# Nanobody substitutions against a Streptomyces BON domain

The target is a BON domain-containing protein from Streptomyces atratus.

Target sequence: MHRSALLNAPIRDDAGIREEIESRILAEHFPSARNTIEVTVRNGVVNVSGRIAEADVPRLLAAVEAIDDVTEVVDHLNTVTG

Starting nanobody, numbered sequentially along the chain: QVQLVETGGGLVQAGGSLRLSCAASGSTPGNQLMGWFRQAPGKEREFVATITDKKLFKYYADSVKGRFTISRDNGKNMVYLQMHSLKPEDTAIYYCAALDLEKNRPFLLEWYWGQGTQVTVSS

Here is the predicted structure of the unmutated complex.
Amino acid sequence: MHRSALLNAPIRDDAGIREEIESRILAEHFPSARNTIEVTVRNGVVNVSGRIAEADVPRLLAAVEAIDDVTEVVDHLNTVTG
Amino acid sequence: QVQLVETGGGLVQAGGSLRLSCAASGSTPGNQLMGWFRQAPGKEREFVATITDKKLFKYYADSVKGRFTISRDNGKNMVYLQMHSLKPEDTAIYYCAALDLEKNRPFLLEWYWGQGTQVTVSS
């Protein structure tokens, strides 16, 4: 089975979930935070850490929760206030 | 699109309790984040609590953890904020807010806002 078959099937592995978070969510909607946020994924459990504005936390976490195959989101973010 | 109407604000003594309600009407998305923000005079609007639609994950600002509880009435598009142990610092206009999470809408992660309801906590 080639890597192209993984790209055509539903994303089920942790690397695919991580790539979706980094490319579709962070880069597109949180560009100022994308380089300060670290994302790890293990068995559908997403750990989010790094610095972000407190007002952006619920948007980020909810967008991650909405991804298929994500079962839990663990929030280790350090919030900053303006 | 969606209209949000807050009720339940008012004047309460420190240490007291209050329950805010938010009714969503109009066109409702199939997956949304709903919650509460607040704005005190001279300050920026700040996050208070949110709850997701499908998995009912709840998030709270550190300043309200243990004192406030967010909940959702399944199928009614109602969101509630139960506030206990209120402090003068909780005085603010409280806004219901909603965010559309449909994954085919990559261009927006922007909040819809209600009109706000005043909560005043007296010493």

Nothing was assayed; all structures and effects on binding are a model's predictions.

## CDR3 and the target's helices

Q: Is the nanobody's L109M mutant predicted to bind less well than the starting design?

A: No, comparable binding is predicted, and the start remains the incumbent, the best design so far. In CDR3, L109 rests against target H29 and makes a backbone hydrogen bond with target R59. Methionine is similarly sized and nonpolar, so it may fill the same role, though its placement is uncertain.

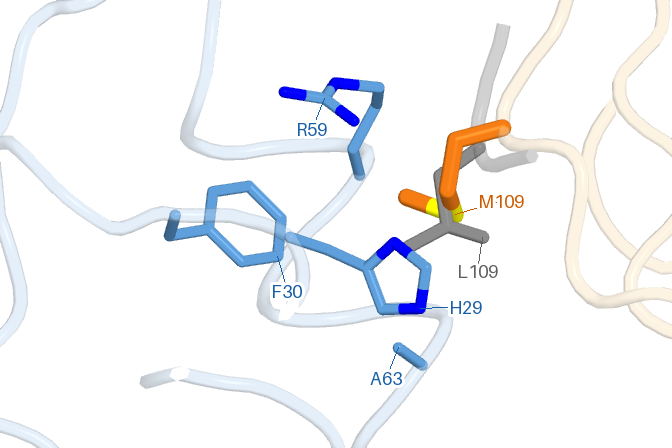
L109M near target H29, F30, R59 and A63, with the old side chain gray, the new one orange and target residues blue. Here and below, any dashes link polar atoms that lie close in one sampled model; the discussion ignores those that don't recur across predictions.

Q: How is predicted binding affected by L33W with Y59P?

A: Negatively. L33 in CDR1 lies against target P58 and A62, and Y59 in CDR2 against target L61. The mutant cannot be placed reliably. Tryptophan may crowd the helix, while proline removes an aromatic ring and may distort the nanobody's strand.

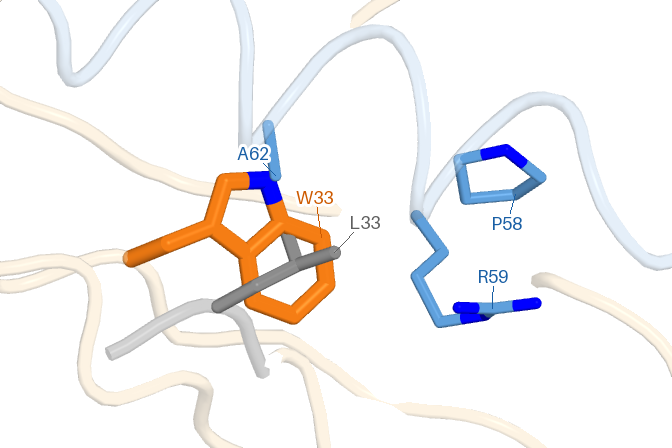
L33W near target P58, R59 and A62.

Q: Do T50N, F57Y, F107W and L109A together make a better predicted binder?

A: No, a worse one. In CDR2, T50 meets target P58 and F57 meets target E65. In CDR3, F107 grazes target H29 and L109 leans on it. The new binding mode is uncertain. Alanine probably leaves a gap and asparagine adds polarity beside a nonpolar ring, but no single cause is isolated.

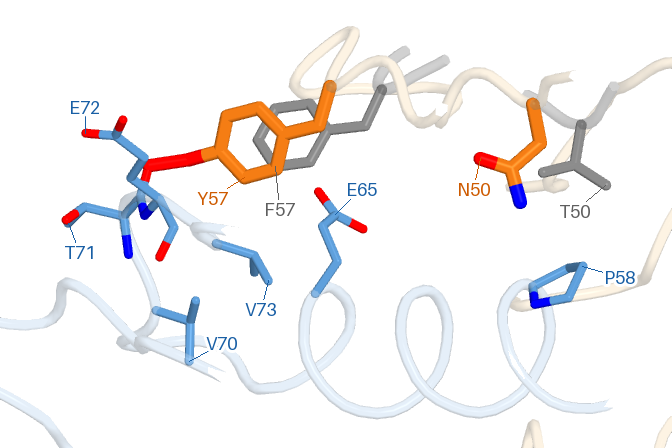
F57Y and T50N near target P58, E65 and V70 to V73.

Q: Is weaker binding expected from the L33E, T50L, L99D and L108S mutant?

A: Yes, weaker binding is expected. L33 and T50 cover target P58, L99 lies along target R59, and L108 brushes target H29. No dependable arrangement emerges for the mutant. Although aspartate could pair with arginine, replacing leucines with charged or polar groups probably sacrifices nonpolar burial.

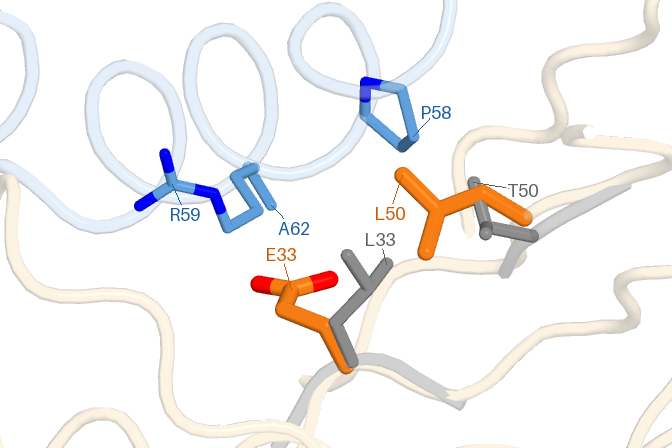
L33E and T50L near target P58, R59 and A62, with the mutant laid onto the earlier design's pose.

Q: What does N104G in CDR3 do to predicted binding?

A: It improves it, and this mutant becomes the incumbent. Neither residue touches the target consistently, so direct contacts do not explain the gain. Glycine permits backbone angles that other residues resist, which may help the loop settle.

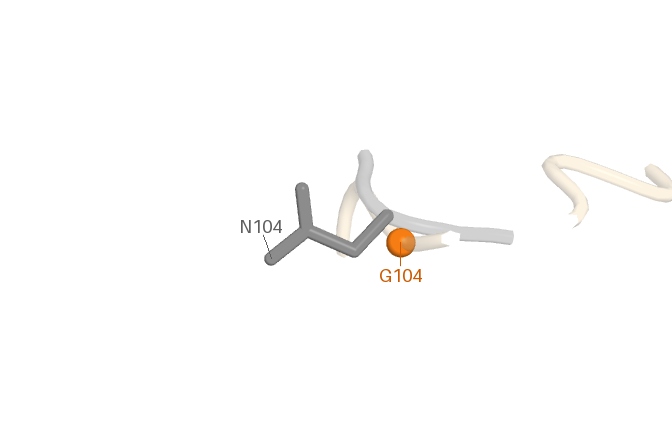
N104G, with no target residue close enough to be drawn.

## The surface around target P58 and H29

Q: Does F57Y with Y59N make a better predicted binder?

A: No, a worse one. In the incumbent, F57 touches target E65, and Y59 spans target P58 and L61. The mutant's position is unresolved. Short, polar asparagine is unlikely to cover that nonpolar patch, though the hydroxyl added at nanobody position 57 could also matter.

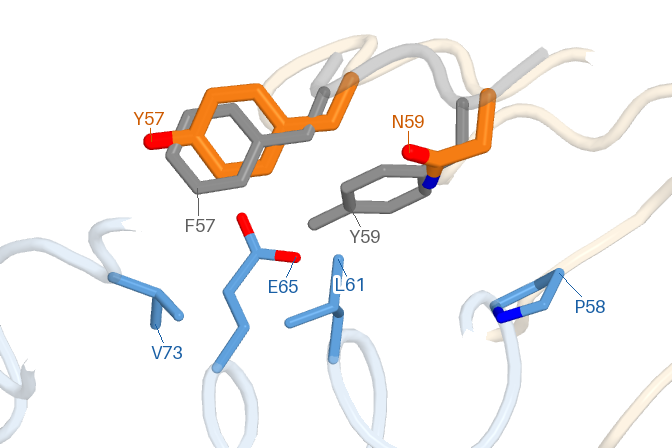
Y59N and F57Y near target P58, L61, E65 and V73.

Q: Are L101V, K103R, F107T and L109T together expected to weaken binding?

A: Yes, weaker binding is expected. L101 contacts target A62 and A66, while K103 sits near the like-charged target R24. F107 lies against target H29 and bonds to it through the backbone, and L109 now reaches target H29, F30, R59 and A63. The mutant's contacts are uncertain, but arginine keeps the positive charge and the threonines probably bury less surface.

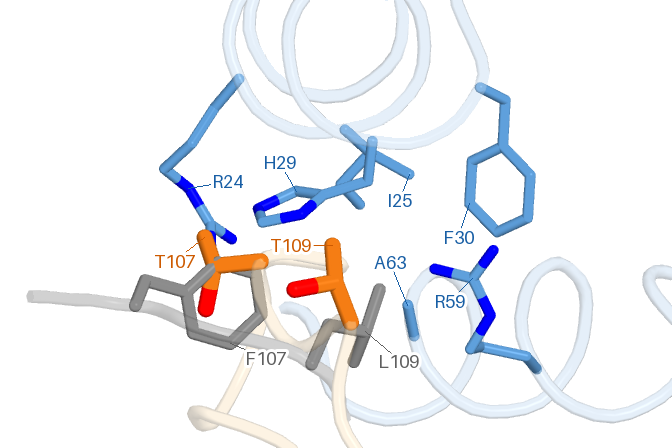
L109T and F107T near target R24, I25, H29, F30, R59 and A63, with the mutant laid onto the earlier design's pose.

Q: How is predicted binding affected by L109I alone?

A: Negatively. L109 nestles among target H29, F30, R59 and A63, whereas the isoleucine mutant finds no convincing fit. These residues are isomers, which points to shape. Isoleucine branches right beside the backbone and may not suit a pocket that accepts leucine and methionine.

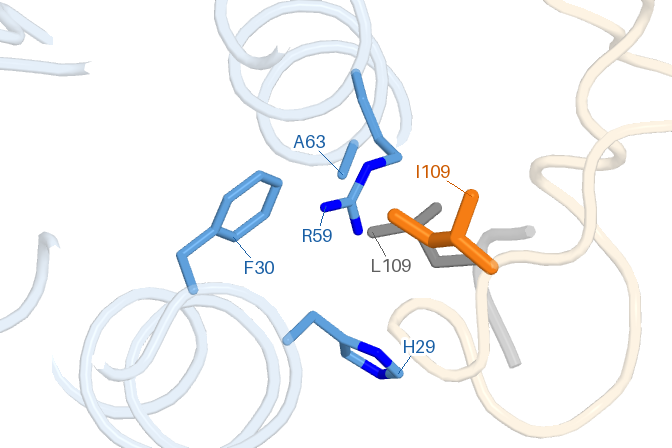
L109I near target H29, F30, R59 and A63, with the mutant laid onto the earlier design's pose.

Q: Is the L33M and F107N mutant a better predicted binder?

A: No, a worse one. L33 sits on target P58 and A62, and F107 on target H29. How the mutant would sit is unclear. Methionine is the milder substitution, so trading the ring at 107 for a small amide is the likelier cost, though the two are not separated.

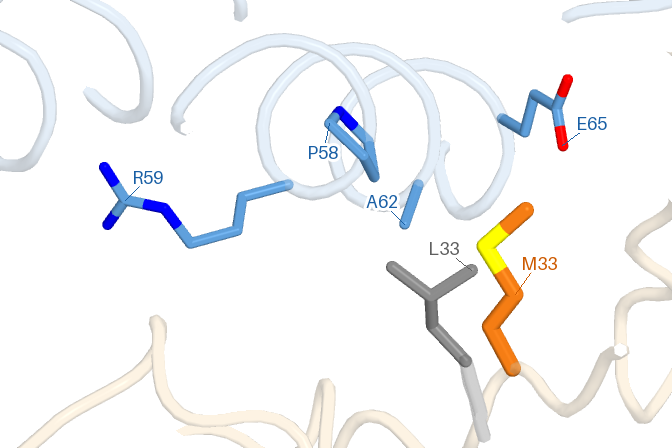
L33M near target P58, R59, A62 and E65.

Q: Is the Y59N and L101I mutant predicted to bind less well than the incumbent?

A: Yes, weaker binding is predicted. Y59 covers target P58 and L61, L101 touches target A62 and A66, and the mutant has no trustworthy placement. Every mutant lacking Y59 has fared worse, which suggests the ring matters, although each carries a second substitution.

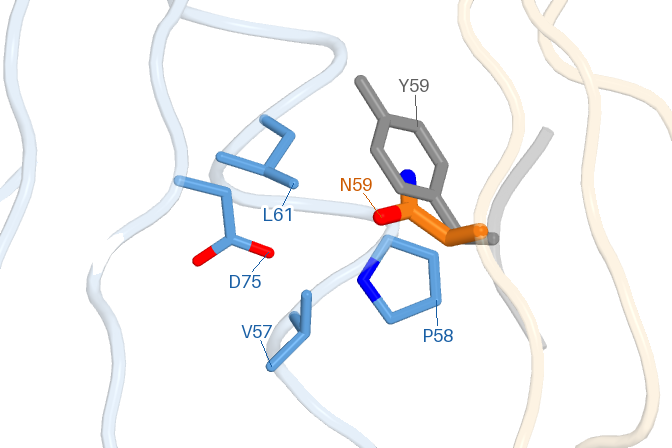
Y59N near target V57, P58, L61 and D75.

## The target's strand and the region near R24

Q: How do K55F, K103L, F107L and L109M together affect predicted binding?

A: Positively, and all four enter the incumbent. In CDR2, K55 touched target E65 and hydrogen-bonded to the backbone of target V70 and T71. F55 instead spreads across target E65 and V70 to V73, with a backbone bond to E65, while neighboring K54 picks up bonds to target E65 and V70.

In CDR3, L103 removes a positive charge near target R24, makes a backbone bond with that residue and rests on target A66 and I67. L107 keeps the hold on target H29 and adds target I25 and a backbone bond with target E28. M109 occupies much the same pocket as leucine. Broader nonpolar contact and less repulsion plausibly help, but no substitution can take sole credit.

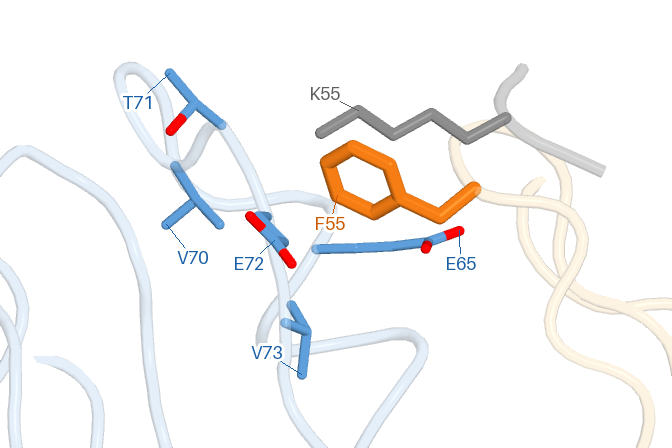
K55F near target E65 and V70 to V73.

Q: Does P106I make a better predicted binder?

A: No, a worse one. P106 only skims target E28, and isoleucine only skims target R24. Nanobody Y59 gains contact with target E54, but L107 loses its backbone bond with target E28. Proline's rigidity may hold CDR3 in shape for that bond.

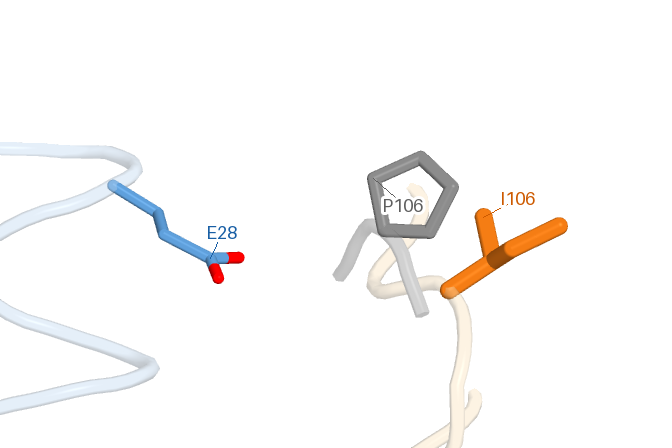
P106I near target E28.

Q: Is the L107E mutant expected to bind less well?

A: Yes, weaker binding is expected. L107 lies against target I25 and H29, with backbone bonds to target E28 and H29, whereas glutamate holds no lasting contact. Nanobody N31 gains target A66, but L103 leaves target A66 and I67, and G104 loses its backbone bond with target R24. Burying a carboxylate here is probably costly enough to displace the loop.

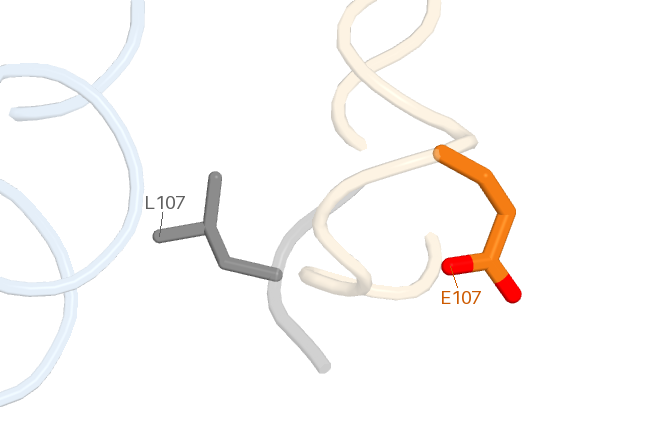
L107E, with the old binder laid onto the new pose and no target residue close enough to be drawn.

Q: How is predicted binding affected by L99F with G104Y?

A: Negatively. F99 lies along target R59 as leucine does. Y104 trades glycine's backbone bond with target R24 for a hydrogen bond to target D68. Nanobody R105 escapes the like charge of target R24, but L107 loses its backbone bonds with target E28 and H29. Tyrosine may be reshaping the loop, though L99F could contribute.

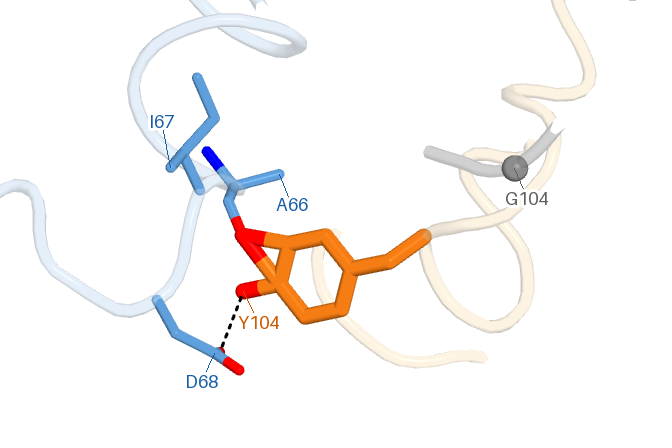
G104Y near target A66, I67 and D68, with the old binder laid onto the new pose.

## Around target L61 and E65

Q: Does F57M in CDR2 make a better predicted binder?

A: Yes, it does, and it is carried forward. F57 by now touches target V73, while methionine reaches both target V73 and L61. Its flexible, nonpolar chain probably fits between helix and strand more easily than a rigid ring.

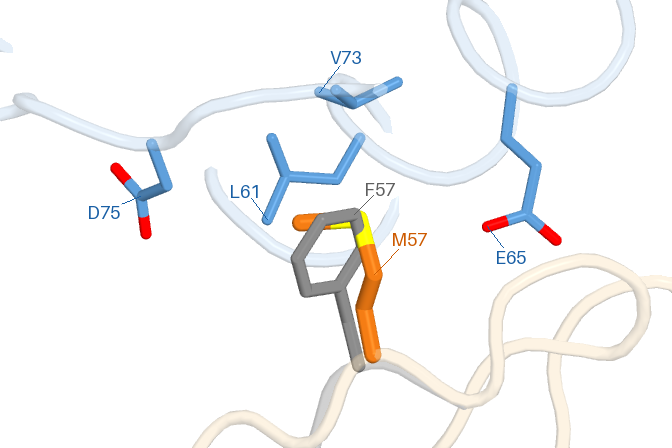
F57M near target L61, E65, V73 and D75.

Q: Is K54R expected to weaken binding?

A: No, comparable binding is expected, and the incumbent keeps lysine. K54 rests on target E65, bonds to it through the backbone and also bonds to the backbone of target V70. Arginine retains these and adds bonds to the backbone of target E65, I67 and D68. Those may merely repay the cost of shedding water.

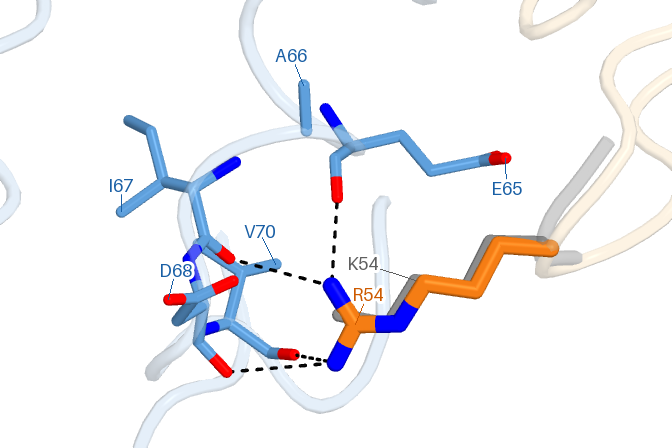
K54R near target E65, A66, I67, D68 and V70.

Q: What do T52I, F55I, L101E and L103T do to predicted binding?

A: They weaken it greatly. T52 touches target A62 and hydrogen-bonds to target E65, F55 covers target V70 to V73, L101 meets target A62 and A63, and L103 meets target A66 and I67. The mutant cannot be positioned with confidence. Losing a hydroxyl, shrinking nonpolar side chains and putting a charge against alanines probably compound one another.

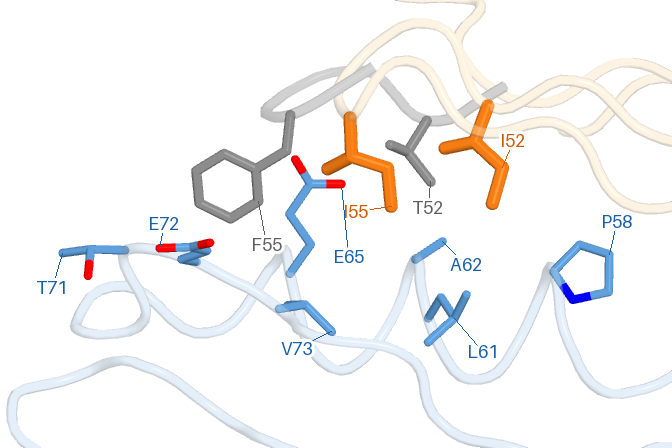
F55I and T52I near target P58, L61, A62, E65 and T71 to V73.

Q: Does Q32N in CDR1 make a better predicted binder?

A: No, it is about the same, so Q32 stays. Both amides make only glancing contact with target A62, E65 and A66, so shortening the side chain probably costs little.

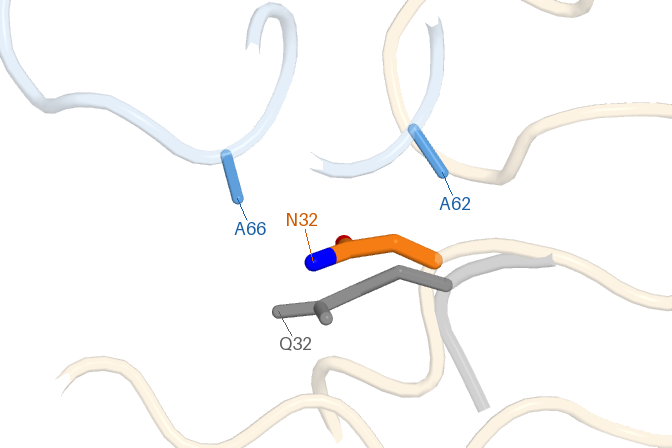
Q32N near target A62 and A66.

Q: Is the D53K and L101V mutant predicted to bind less well than the incumbent?

A: No, better binding is predicted, and both substitutions are kept. D53 has a backbone bond with target E65, which K53 merely brushes. V101 keeps target A63 but gives up target A62. Nanobody K54 gains a bond to the backbone of target D68, while framework residues F47 and D62 lose contacts with target P58 and E54, respectively.

These contacts do not clearly explain the gain. Reversing the charge near acidic target E65 and D68 may help, but neither substitution is tested alone. L101V also appeared in an earlier, poorer mutant, which shows why a group's result cannot be assigned to each member.

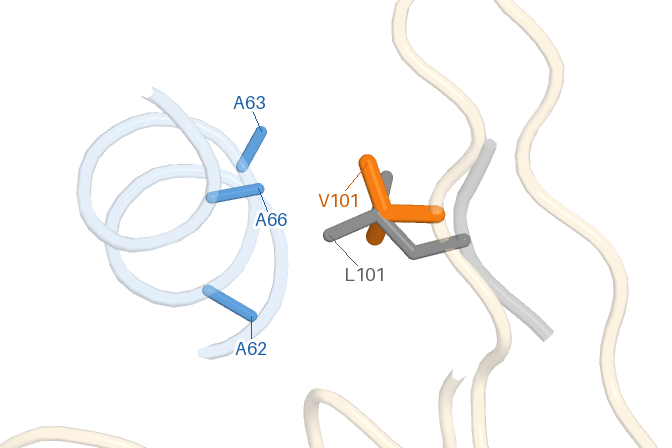
L101V near target A62, A63 and A66.

## What the predictions favor

The best design carries D53K, K55F, F57M, L101V, K103L, N104G, F107L and L109M. It is predicted to bind far better than the start, with a confidently modelled interface.

Final sequence: QVQLVETGGGLVQAGGSLRLSCAASGSTPGNQLMGWFRQAPGKEREFVATITKKFLMKYYADSVKGRFTISRDNGKNMVYLQMHSLKPEDTAIYYCAALDVELGRPLLMEWYWGQGTQVTVSS

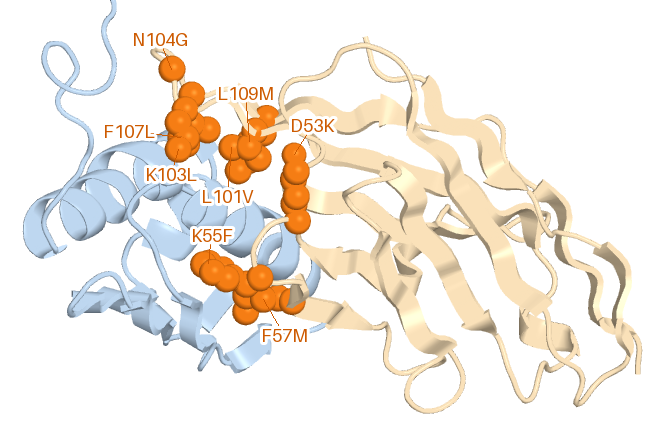
The final complex, with the target pale blue, the binder pale orange and side chains that differ from the start as orange spheres.

Over the target helix running from V57 to A66, the predictions favor nonpolar cover from nanobody L33, Y59, L99, V101 and W111, alongside compact T50. Toward target E65 and the adjoining loop and strand, they favor a hydroxyl at nanobody position 52, lysine or arginine at 54, an aromatic ring at 55 and flexible methionine at 57.

Around target R24 to F30, they favor a CDR3 that keeps its backbone hydrogen bonds, with G104 and P106 apparently shaping the loop. Its contacts come from leucines at 103 and 107 and from methionine or leucine at 109.

Substitutions that disfavor predicted binding include glutamate at 107 and isoleucine at 106 or 109. On evidence from combined substitutions only, it also seems best to avoid losing Y59, adding bulk at 104, or placing acidic side chains against target P58, A62 and A63.